# Nanobody substitutions against a Shewanella CheW-like domain-containing protein

Target sequence, possibly a single domain of the protein: MIKSMLTKVINLEPRYLGLISVDMDLDAERIIIMDRISGSILNNTLRPQSGISKTIVSKNYTTLNNIIVGIVDDNMTYNCKFIDGIQAELVDANTVDISQ

Starting nanobody (VHH) sequence: QVQLQESGGGLVQAGGSLRLSCAASGGKSNLSAMGWFRQAPGKEREFVAASRKNAANLYYADSVRGRFTISRDNAKNTVYLEMNSLKPEDTAVYYCAASNILSLSLPDSDKFKFWGQGTQVTVSS

In silico complex, binder last:
């Protein structure tokens, strides 16, 4: 019982993650986020209502420049735009605002 | 709450040089972009230069390209603007700006969330 109550209090300790917040511009319809080295897809989603995409990733991405971010026009009127070498922001999982 | 503090402004003769500095404090260290805008009296604020955390991502207005150099010290959350070959037309209040939100469409001012109070640069003929 005491151990269980103490564990509840300790579970409020910071749990660190990476956050990638992206303003998708006015016309981008999809965001694609990739690991630069492995090619793994970290996010592939449609534009949120706010136009600000928020992606949670491993905290390992907060110390290296290993992320590629791309915005894509699903209407295919314009070419996609990608930038690489992006580093995630270190955040506390208990307090981060991930609303979109 | 990120706070930006500019320094290094002043009066200089045409053809001279100044170095502006802007240090970010009061927030997280991971600012995705830092840069400079300027506003002359009676004119709209205009973009000057910006830098992402990756040093290969530098952006300049055409009016300053080749004369101004932006650089960034990520460990200090500080951005610098070295201004060379200054002209009277460069006279303005220079504002530091920053964002923790990545934008692939710099240099729009609405992409920057945090702003300094500005430092005056005056270039005399």
């Amino acid at each position: 019982m005491i151990k269980s109550m103490l564990t509840k209090v300790i579970n409020l300790e910071p749990r660190y993650l990476g956050l990638i917040s992206v303003d998708m511009d006015l016309d981008a319809e999809r965001i694609i986020i990739m690991d630069r080295i492995s090619g793994s897809i970290l996010n592939n989603t449609l534009r949120p209502q706010s136009g600000i995409s928020k992606t949670i990733v491993s905290k390992n991405y907060t110390t290296l420049n290993n992320i590629i971010v791309g915005i894509v026009d699903d209407n295919m009127t314009y070419n996609c735009k990608f930038i690489d070498g992006i580093q995630a922001e270190l955040v506390d999982a208990n307090t981060v605002d991930i609303s979109q | 709450q990120v706070q930006l503090q500019e320094s290094g402004g002043g009066l200089v003769q045409a053809g001279g040089s100044l170095r502006l500095s802007c240090a970010a404090s009061g927030g997280k260290s991971n600012l995705s972009a830092m840069g400079w805008f300027r506003q002359a009296p009676g004119k709209e604020r205009e973009f000057v230069a910006a830098s992402r955390k990756n040093a290969a991502n530098l952006y300049y207005a055409d009016s300053v390209r080749g004369r101004f150099t932006i650089s960034r010290d990520n460990a200090k959350n500080t951005v610098y603007l070295e201004m060379n070959s200054l002209k009277p037309e460069d006279t303005a209040v220079y504002y530091c700006a920053a964002s923790n939100i990545l934008s692939l469409s710099l240099p729009d001012s609405d992409k920057f969330k945090f702003w300094g109070q500005g430092t005056q640069v005056t270039v005399s003929s």

The site lies mainly on the target's β-strands, where hydrophobic side chains such as Val22, Ile71 and Ile83 sit alongside the charged Asp23, Asp25 and Lys81. The nanobody's CDR3 initially packs here through Ile101, Leu102 and Leu104, with polar contacts from Ser105 and Lys111. In CDR2, Arg52 touches target Ile83 and Lys53 hydrogen-bonds to target Gln87, while Asn30 of CDR1 rests against target Glu89.

Numbering is sequential along each chain and follows no antibody scheme. All structures and outcomes are computed, and none has been checked by experiment. Each step is compared with the baseline, the best design up to that point.

## 1. Isoleucine in place of Leu102

This CDR3 substitution is predicted to boost binding and joins the baseline. Both residues pair their backbone with target Ser21 and Asp23 and pack against Val22. Isoleucine gives up leucine's contacts with target Val69, Ile83 and Ile86, while binder Ser105 gains a hydrogen bond to target Lys81. β-branched residues favor extended backbones, which may suit this strand-like pairing.

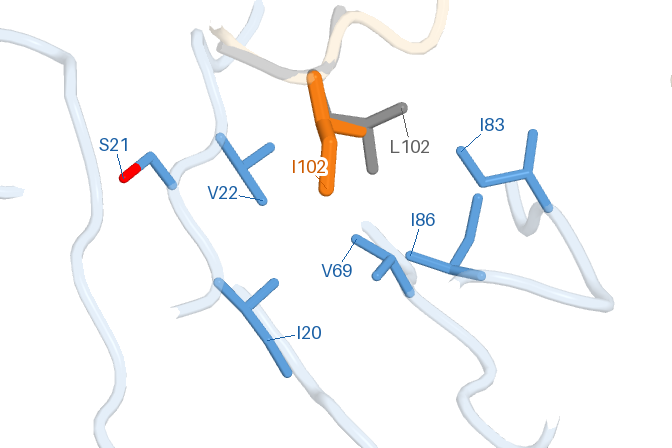
Leu102 to isoleucine, with the old side chain in gray, the new one in orange, and target residues including Ser21, Val22 and Ile83 in blue. Here and below, any dashes link polar atoms that lie close in one sampled model; a bond that most other predictions lack is treated as absent in the text.

## 2. Arginine in place of Ser103

Arginine at this CDR3 position underperforms in silico. Serine only grazes target Asp23 and Ile83, whereas arginine packs against Asp23. Binder Lys53 gains packing with target Gln87, but hydrogen bonds from binder Asn57 to the target's Asp84 backbone and from binder Ser105 to target Lys81 disappear. The added bulk may unsettle the surrounding fit.

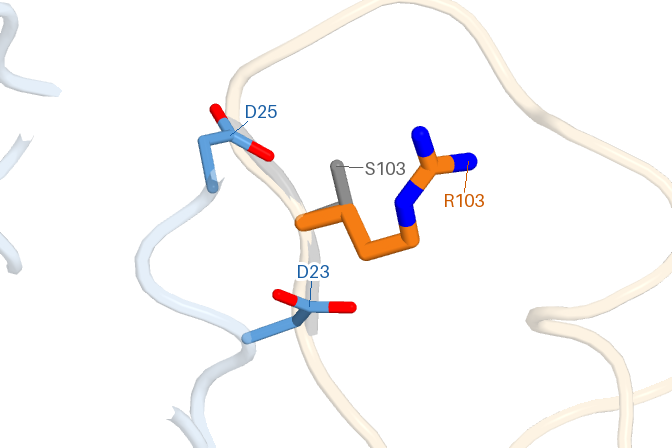
Ser103 to arginine, beside target Asp23 and Asp25.

## 3. Methionine in place of Arg52

The predicted effect of this CDR2 substitution is negative. Arginine lies against target Ile83, which the uncharged methionine hardly reaches. New contacts form elsewhere with target Asp84, Ile86 and Glu89, but binder Asn30 leaves Glu89 and binder Asn57 loses its bond to Asp84. The rearrangement appears to be a poor trade.

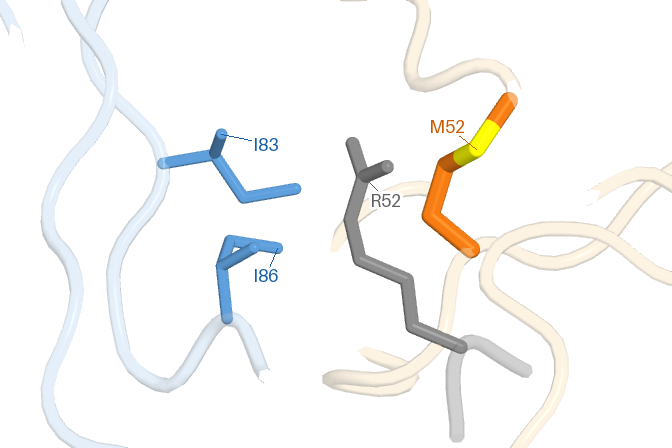
Arg52 to methionine, near target Ile83 and Ile86.

## 4. Tyrosine in place of Arg52

Tyrosine also ranks worse than the baseline. It preserves the packing against target Ile83, and binder Asn57 joins in, but binder Ser105 loses its hydrogen bond to target Lys81. Covering Ile83 seems insufficient to replace arginine.

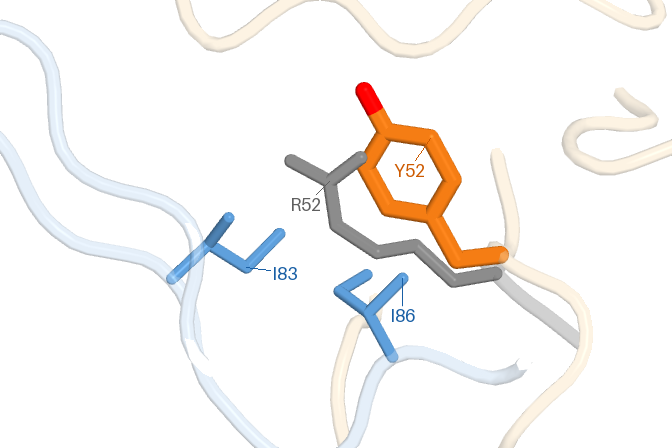
Arg52 to tyrosine, near target Ile83 and Ile86.

## 5. Proline in place of Ser103

The proline variant is inferior by the score. Of serine's faint contacts, only the one with target Ile83 remains. Packing increases at target Ser21, Ile52 and Gly85, but binder Leu104 pulls away from target Lys81 and Phe82, and binder Lys53 loses its bond to target Gln87. Together with step 2, this suggests that the loop needs a small, flexible residue here.

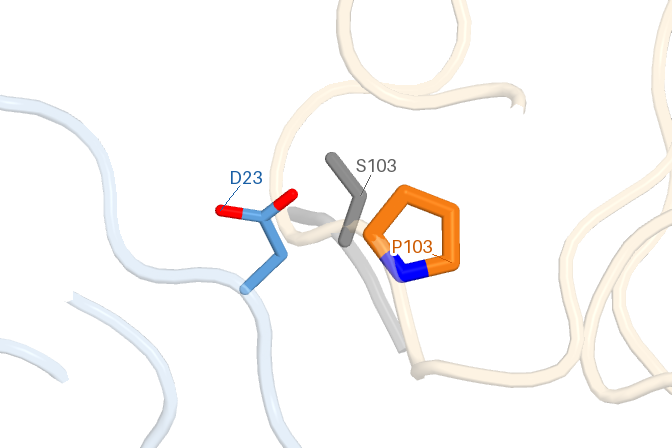
Ser103 to proline, beside target Asp23.

## 6. Arginine in place of Ser105

This CDR3 substitution is predicted to diminish binding. Serine hydrogen-bonds to both Asp25 and Lys81 of the target, whereas arginine packs against Asp25 and forms a salt bridge with it. The backbone of binder Leu104 picks up a bond to Lys81, and binder Asn57 loses its bond to target Asp84. A small hydroxyl may fit between opposite charges better than a long cation does.

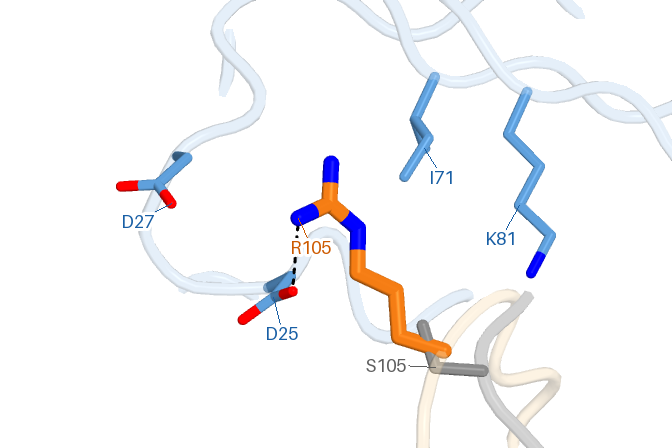
Ser105 to arginine, with target Asp25, Asp27, Ile71 and Lys81.

## 7. Histidine in place of Leu104

Histidine at this CDR3 position ranks far worse. Leucine nestles among target Ile71, Lys81, Phe82 and Ile83. The variant cannot be placed reliably on the target, so its contacts are unknown, but a flat, polar ring is probably a poor match for this largely nonpolar patch.

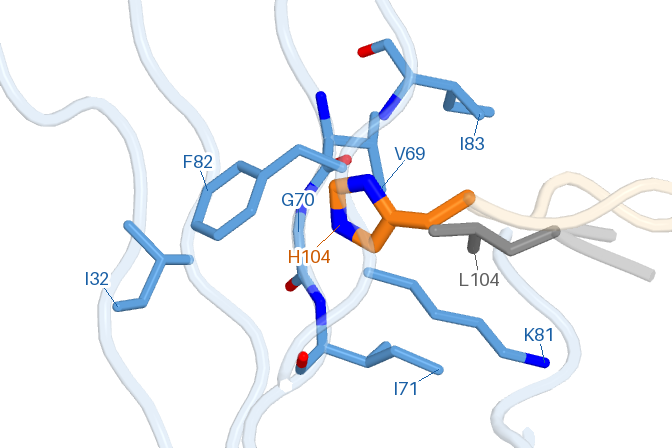
Leu104 to histidine, laid onto the earlier design's pose, among target residues including Ile71, Lys81, Phe82 and Ile83.

## 8. Lysine in place of Asn100

Lysine outperforms asparagine in silico and is carried forward alongside Ile102. Neither residue at this CDR3 position touches the target consistently. Elsewhere, binder Ile101 gains packing with target Ile52 and binder Lys111 adds a salt bridge to target Asp25, while binder Arg52 slips off target Ile83. The benefit may be indirect, arising from loop shape or from extra positive charge near an acidic surface.

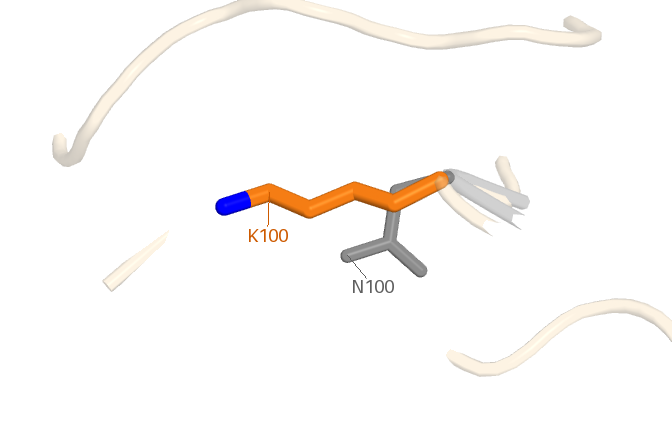
Asn100 to lysine, with no target residue close enough to be drawn.

## 9. Serine in place of Leu104

The predicted effect is strongly negative. Serine makes hydrogen bonds with target Asp23, Asp25 and Lys81, but of leucine's packing it keeps only Ile71. Binder Arg52 returns to target Ile83, while binder Ser105 loses its bond to Lys81 and binder Lys111 its salt bridge to Asp25. New polar contacts apparently cannot repay the loss of hydrophobic burial.

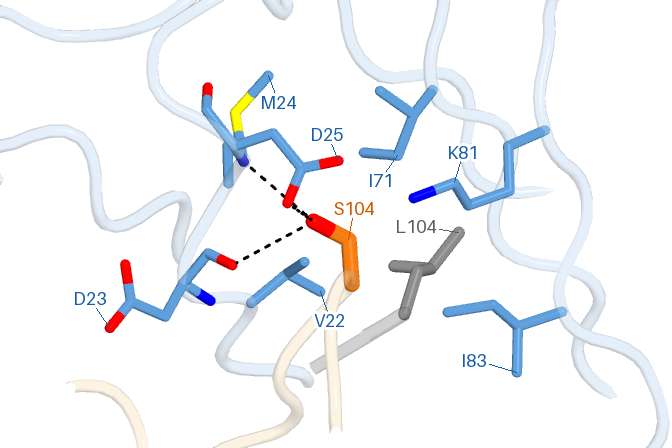
Leu104 to serine, with target residues including Asp23, Asp25, Ile71 and Lys81.

## 10. Glycine in place of Leu104

Glycine underperforms in silico by a wide margin. No dependable arrangement of the complex emerges, so contacts cannot be compared. Removing the side chain presumably leaves the patch around target Ile71 and Ile83 uncovered, and may loosen CDR3 as well.

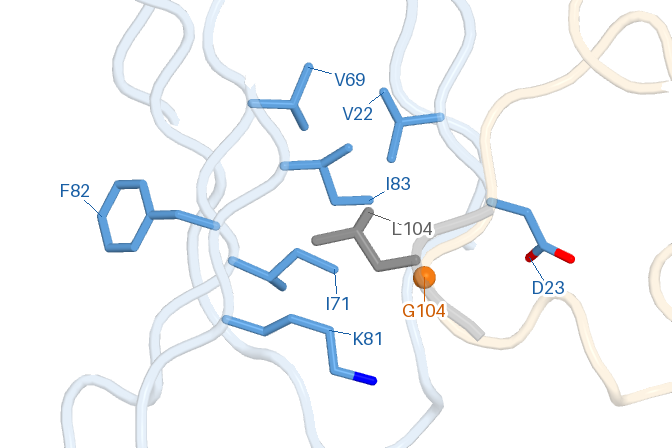
Leu104 to glycine, with target residues including Val69, Ile71, Phe82 and Ile83.

## 11. Threonine in place of Asn30

With threonine in CDR1, the design ranks worse. Asparagine rests against target Glu89, but threonine only brushes it, and no other contact changes. The branched side chain may lack the reach of the amide.

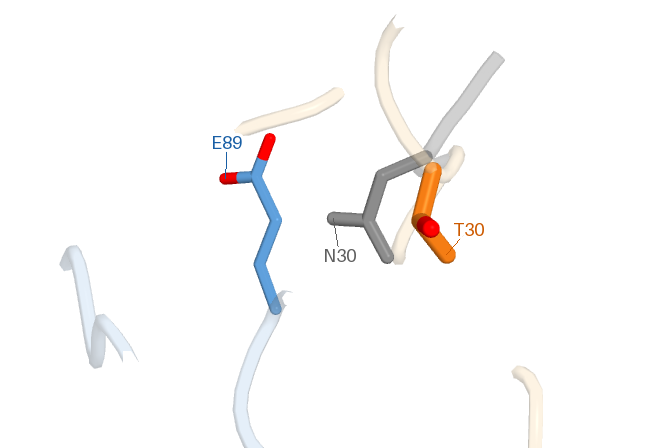
Asn30 to threonine, beside target Glu89.

## 12. Asparagine in place of Arg52

This substitution is predicted to diminish binding sharply. In the current baseline, arginine only skims target Ile83 and Ile86, and asparagine does the same, so local contacts do not explain the drop. Binder Lys100 gains a salt bridge to target Glu89, but binder Asn54, Ser105 and Lys111 lose their respective links to target Asn65, Lys81 and Asp25. Since methionine and tyrosine also shift other contacts, arginine may help organize the binding loops.

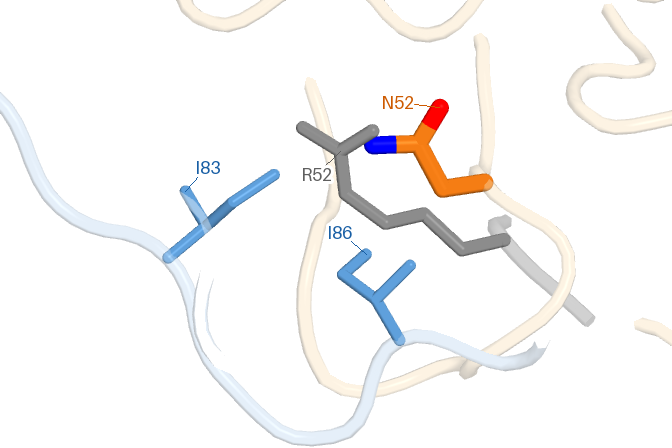
Arg52 to asparagine, near target Ile83 and Ile86.

## 13. Arginine in place of Lys111

Arginine at this CDR3 position is far inferior by the score. Like lysine, it packs against target Asp23 and forms salt bridges with Asp23 and Asp25. Binder Lys100 gains packing and a salt bridge with target Glu89, while binder Asn57 loses its bond to target Asp84. These changes hardly account for so large a penalty, but preserving the charge is evidently not enough.

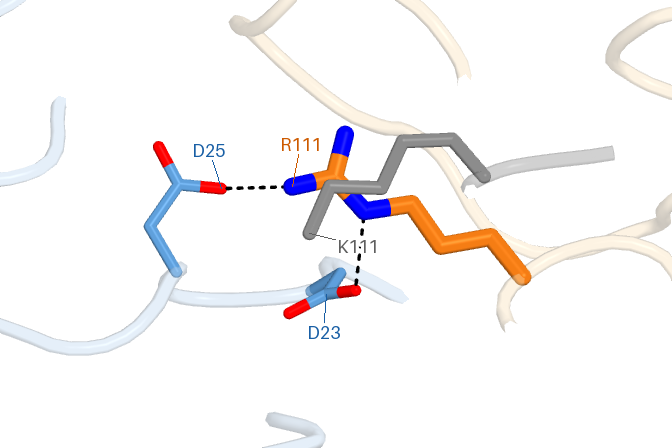
Lys111 to arginine, beside target Asp23 and Asp25.

## 14. Valine in place of Ile102

Valine underperforms isoleucine in silico. It retains the backbone pairing with target Ser21 and Asp23 and the packing against Val22, and adds contact with Ile86. The contacts offer no clear cause. Isoleucine may be favored because it combines valine's β-branching with leucine's size.

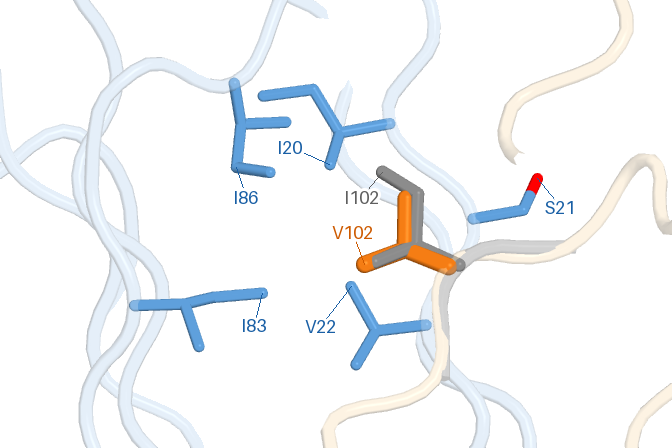
Ile102 to valine, with target Ile20, Ser21, Val22, Ile83 and Ile86.

## 15. Tyrosine in place of Asn54

This CDR2 substitution has a large negative predicted effect. Asparagine touches target Asn65 and hydrogen-bonds to the backbone of Gly85. Tyrosine instead lies against target Gln87 and Glu89, pairing its backbone with Gln87. Binder Ala55 gains contact with target Ile86, but binder Lys53 and Asn57 lose their hydrogen bonds. The large ring seems to push CDR2 into a less favorable position.

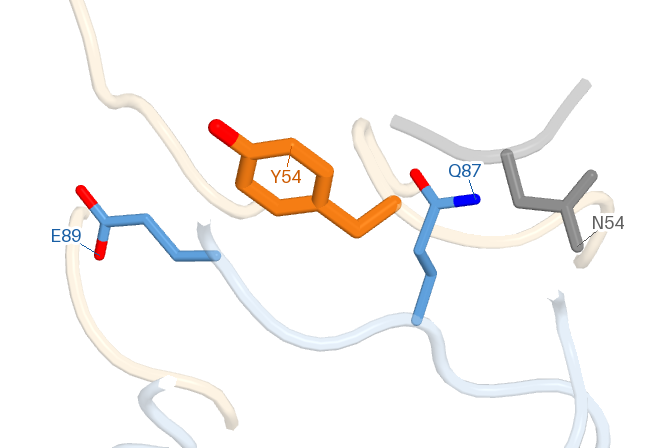
Asn54 to tyrosine, with the old binder laid onto the new pose, beside target Gln87 and Glu89.

## 16. Threonine in place of Asn57

Threonine at this CDR2 position is predicted to diminish binding. Asparagine hydrogen-bonds to the backbone of target Asp84, whereas threonine makes no lasting contact. Its hydroxyl probably cannot reach as far as the amide.

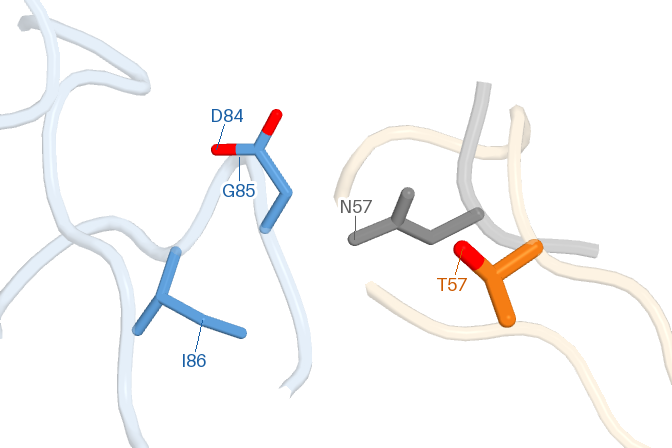
Asn57 to threonine, near target Asp84, Gly85 and Ile86.

## 17. Isoleucine in place of Leu104

The isoleucine variant ranks worse. It keeps contact with target Ile71, Lys81 and Ile83 but exchanges Phe82 for Val69 and Gly70. Binder Asn54, Ser105 and Lys111 lose their respective polar links to target Gly85, Lys81 and Asp25. The penalty is milder than for histidine, serine or glycine, suggesting that aliphatic bulk matters most and that leucine's shape refines the fit.

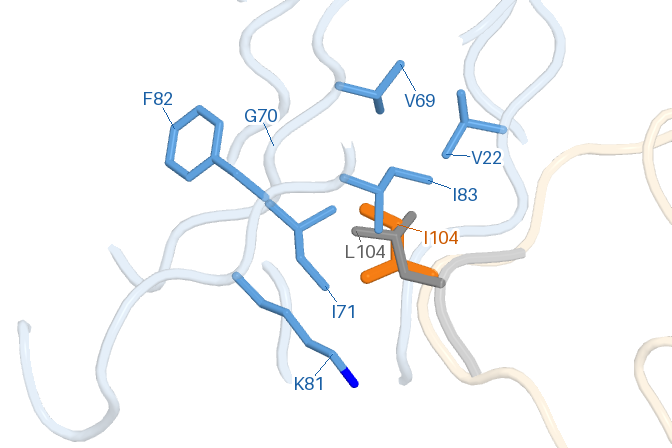
Leu104 to isoleucine, among target residues including Val69, Gly70, Ile71 and Phe82.

## 18. Aspartate in place of Asn57

Aspartate is inferior by the score. The bond to the target's Asp84 backbone disappears with nothing stable replacing it, and binder Asn54 loses its bond to target Gly85. Aspartate matches asparagine in size but lacks its hydrogen-bond donor. With step 16, this points to a need for a donor of suitable length.

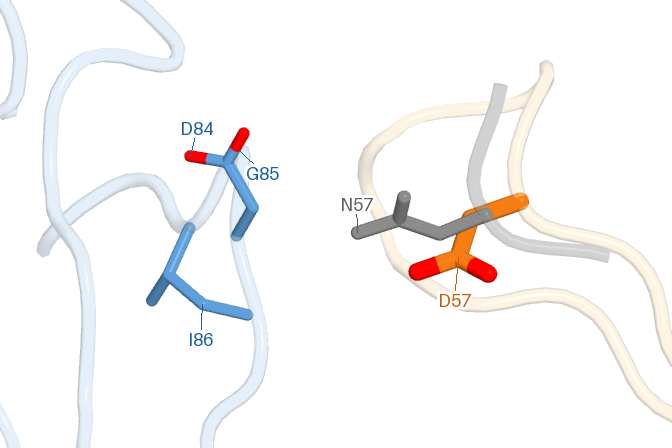
Asn57 to aspartate, near target Asp84, Gly85 and Ile86.

## The resulting design

The best design carries isoleucine in place of Leu102 and lysine in place of Asn100. It ranks far better than the starting nanobody, and its interface is predicted with confidence.

Final sequence: QVQLQESGGGLVQAGGSLRLSCAASGGKSNLSAMGWFRQAPGKEREFVAASRKNAANLYYADSVRGRFTISRDNAKNTVYLEMNSLKPEDTAVYYCAASKIISLSLPDSDKFKFWGQGTQVTVSS

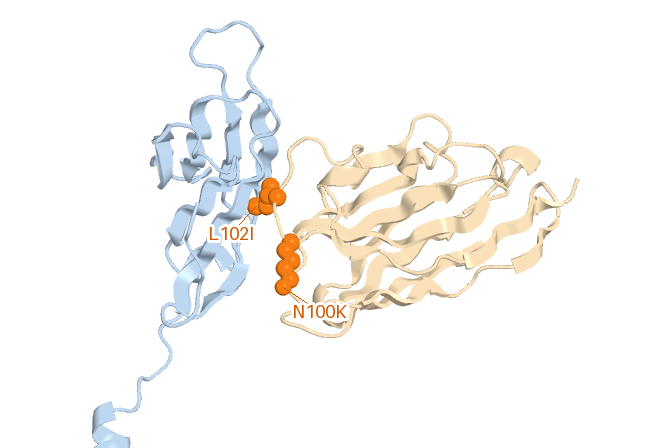
The whole final complex, with the target in pale blue, the binder in pale orange, and the substituted side chains Lys100 and Ile102 as orange spheres.

## What this target wants from a binder

The predictions favor a CDR3 that pairs its backbone with target Ser21 and Asp23 and covers the adjoining surface with aliphatic side chains. On the binder, Ile101 supplies packing, isoleucine is preferred at 102, and leucine at 104 best suits the patch formed by target Ile71, Lys81, Phe82 and Ile83. Around this core, the favored residues are small serines at 103 and 105, lysine at 111 facing target Asp23 and Asp25, and lysine at 100, which seems to act indirectly.

Outside CDR3, the predictions favor asparagines at binder positions 30, 54 and 57. The first rests on target Glu89, and the others bond to the target backbone at Gly85 and Asp84. Binder Lys53 adds a hydrogen bond to target Gln87, and arginine is preferred at 52 despite little direct contact.

The changes to avoid most, by these predictions, are a polar or missing side chain at binder position 104, tyrosine at 54, asparagine at 52 and arginine at 111. Even a conservative substitution, or one that adds contacts, can rank worse, often while hydrogen bonds are lost elsewhere in the interface.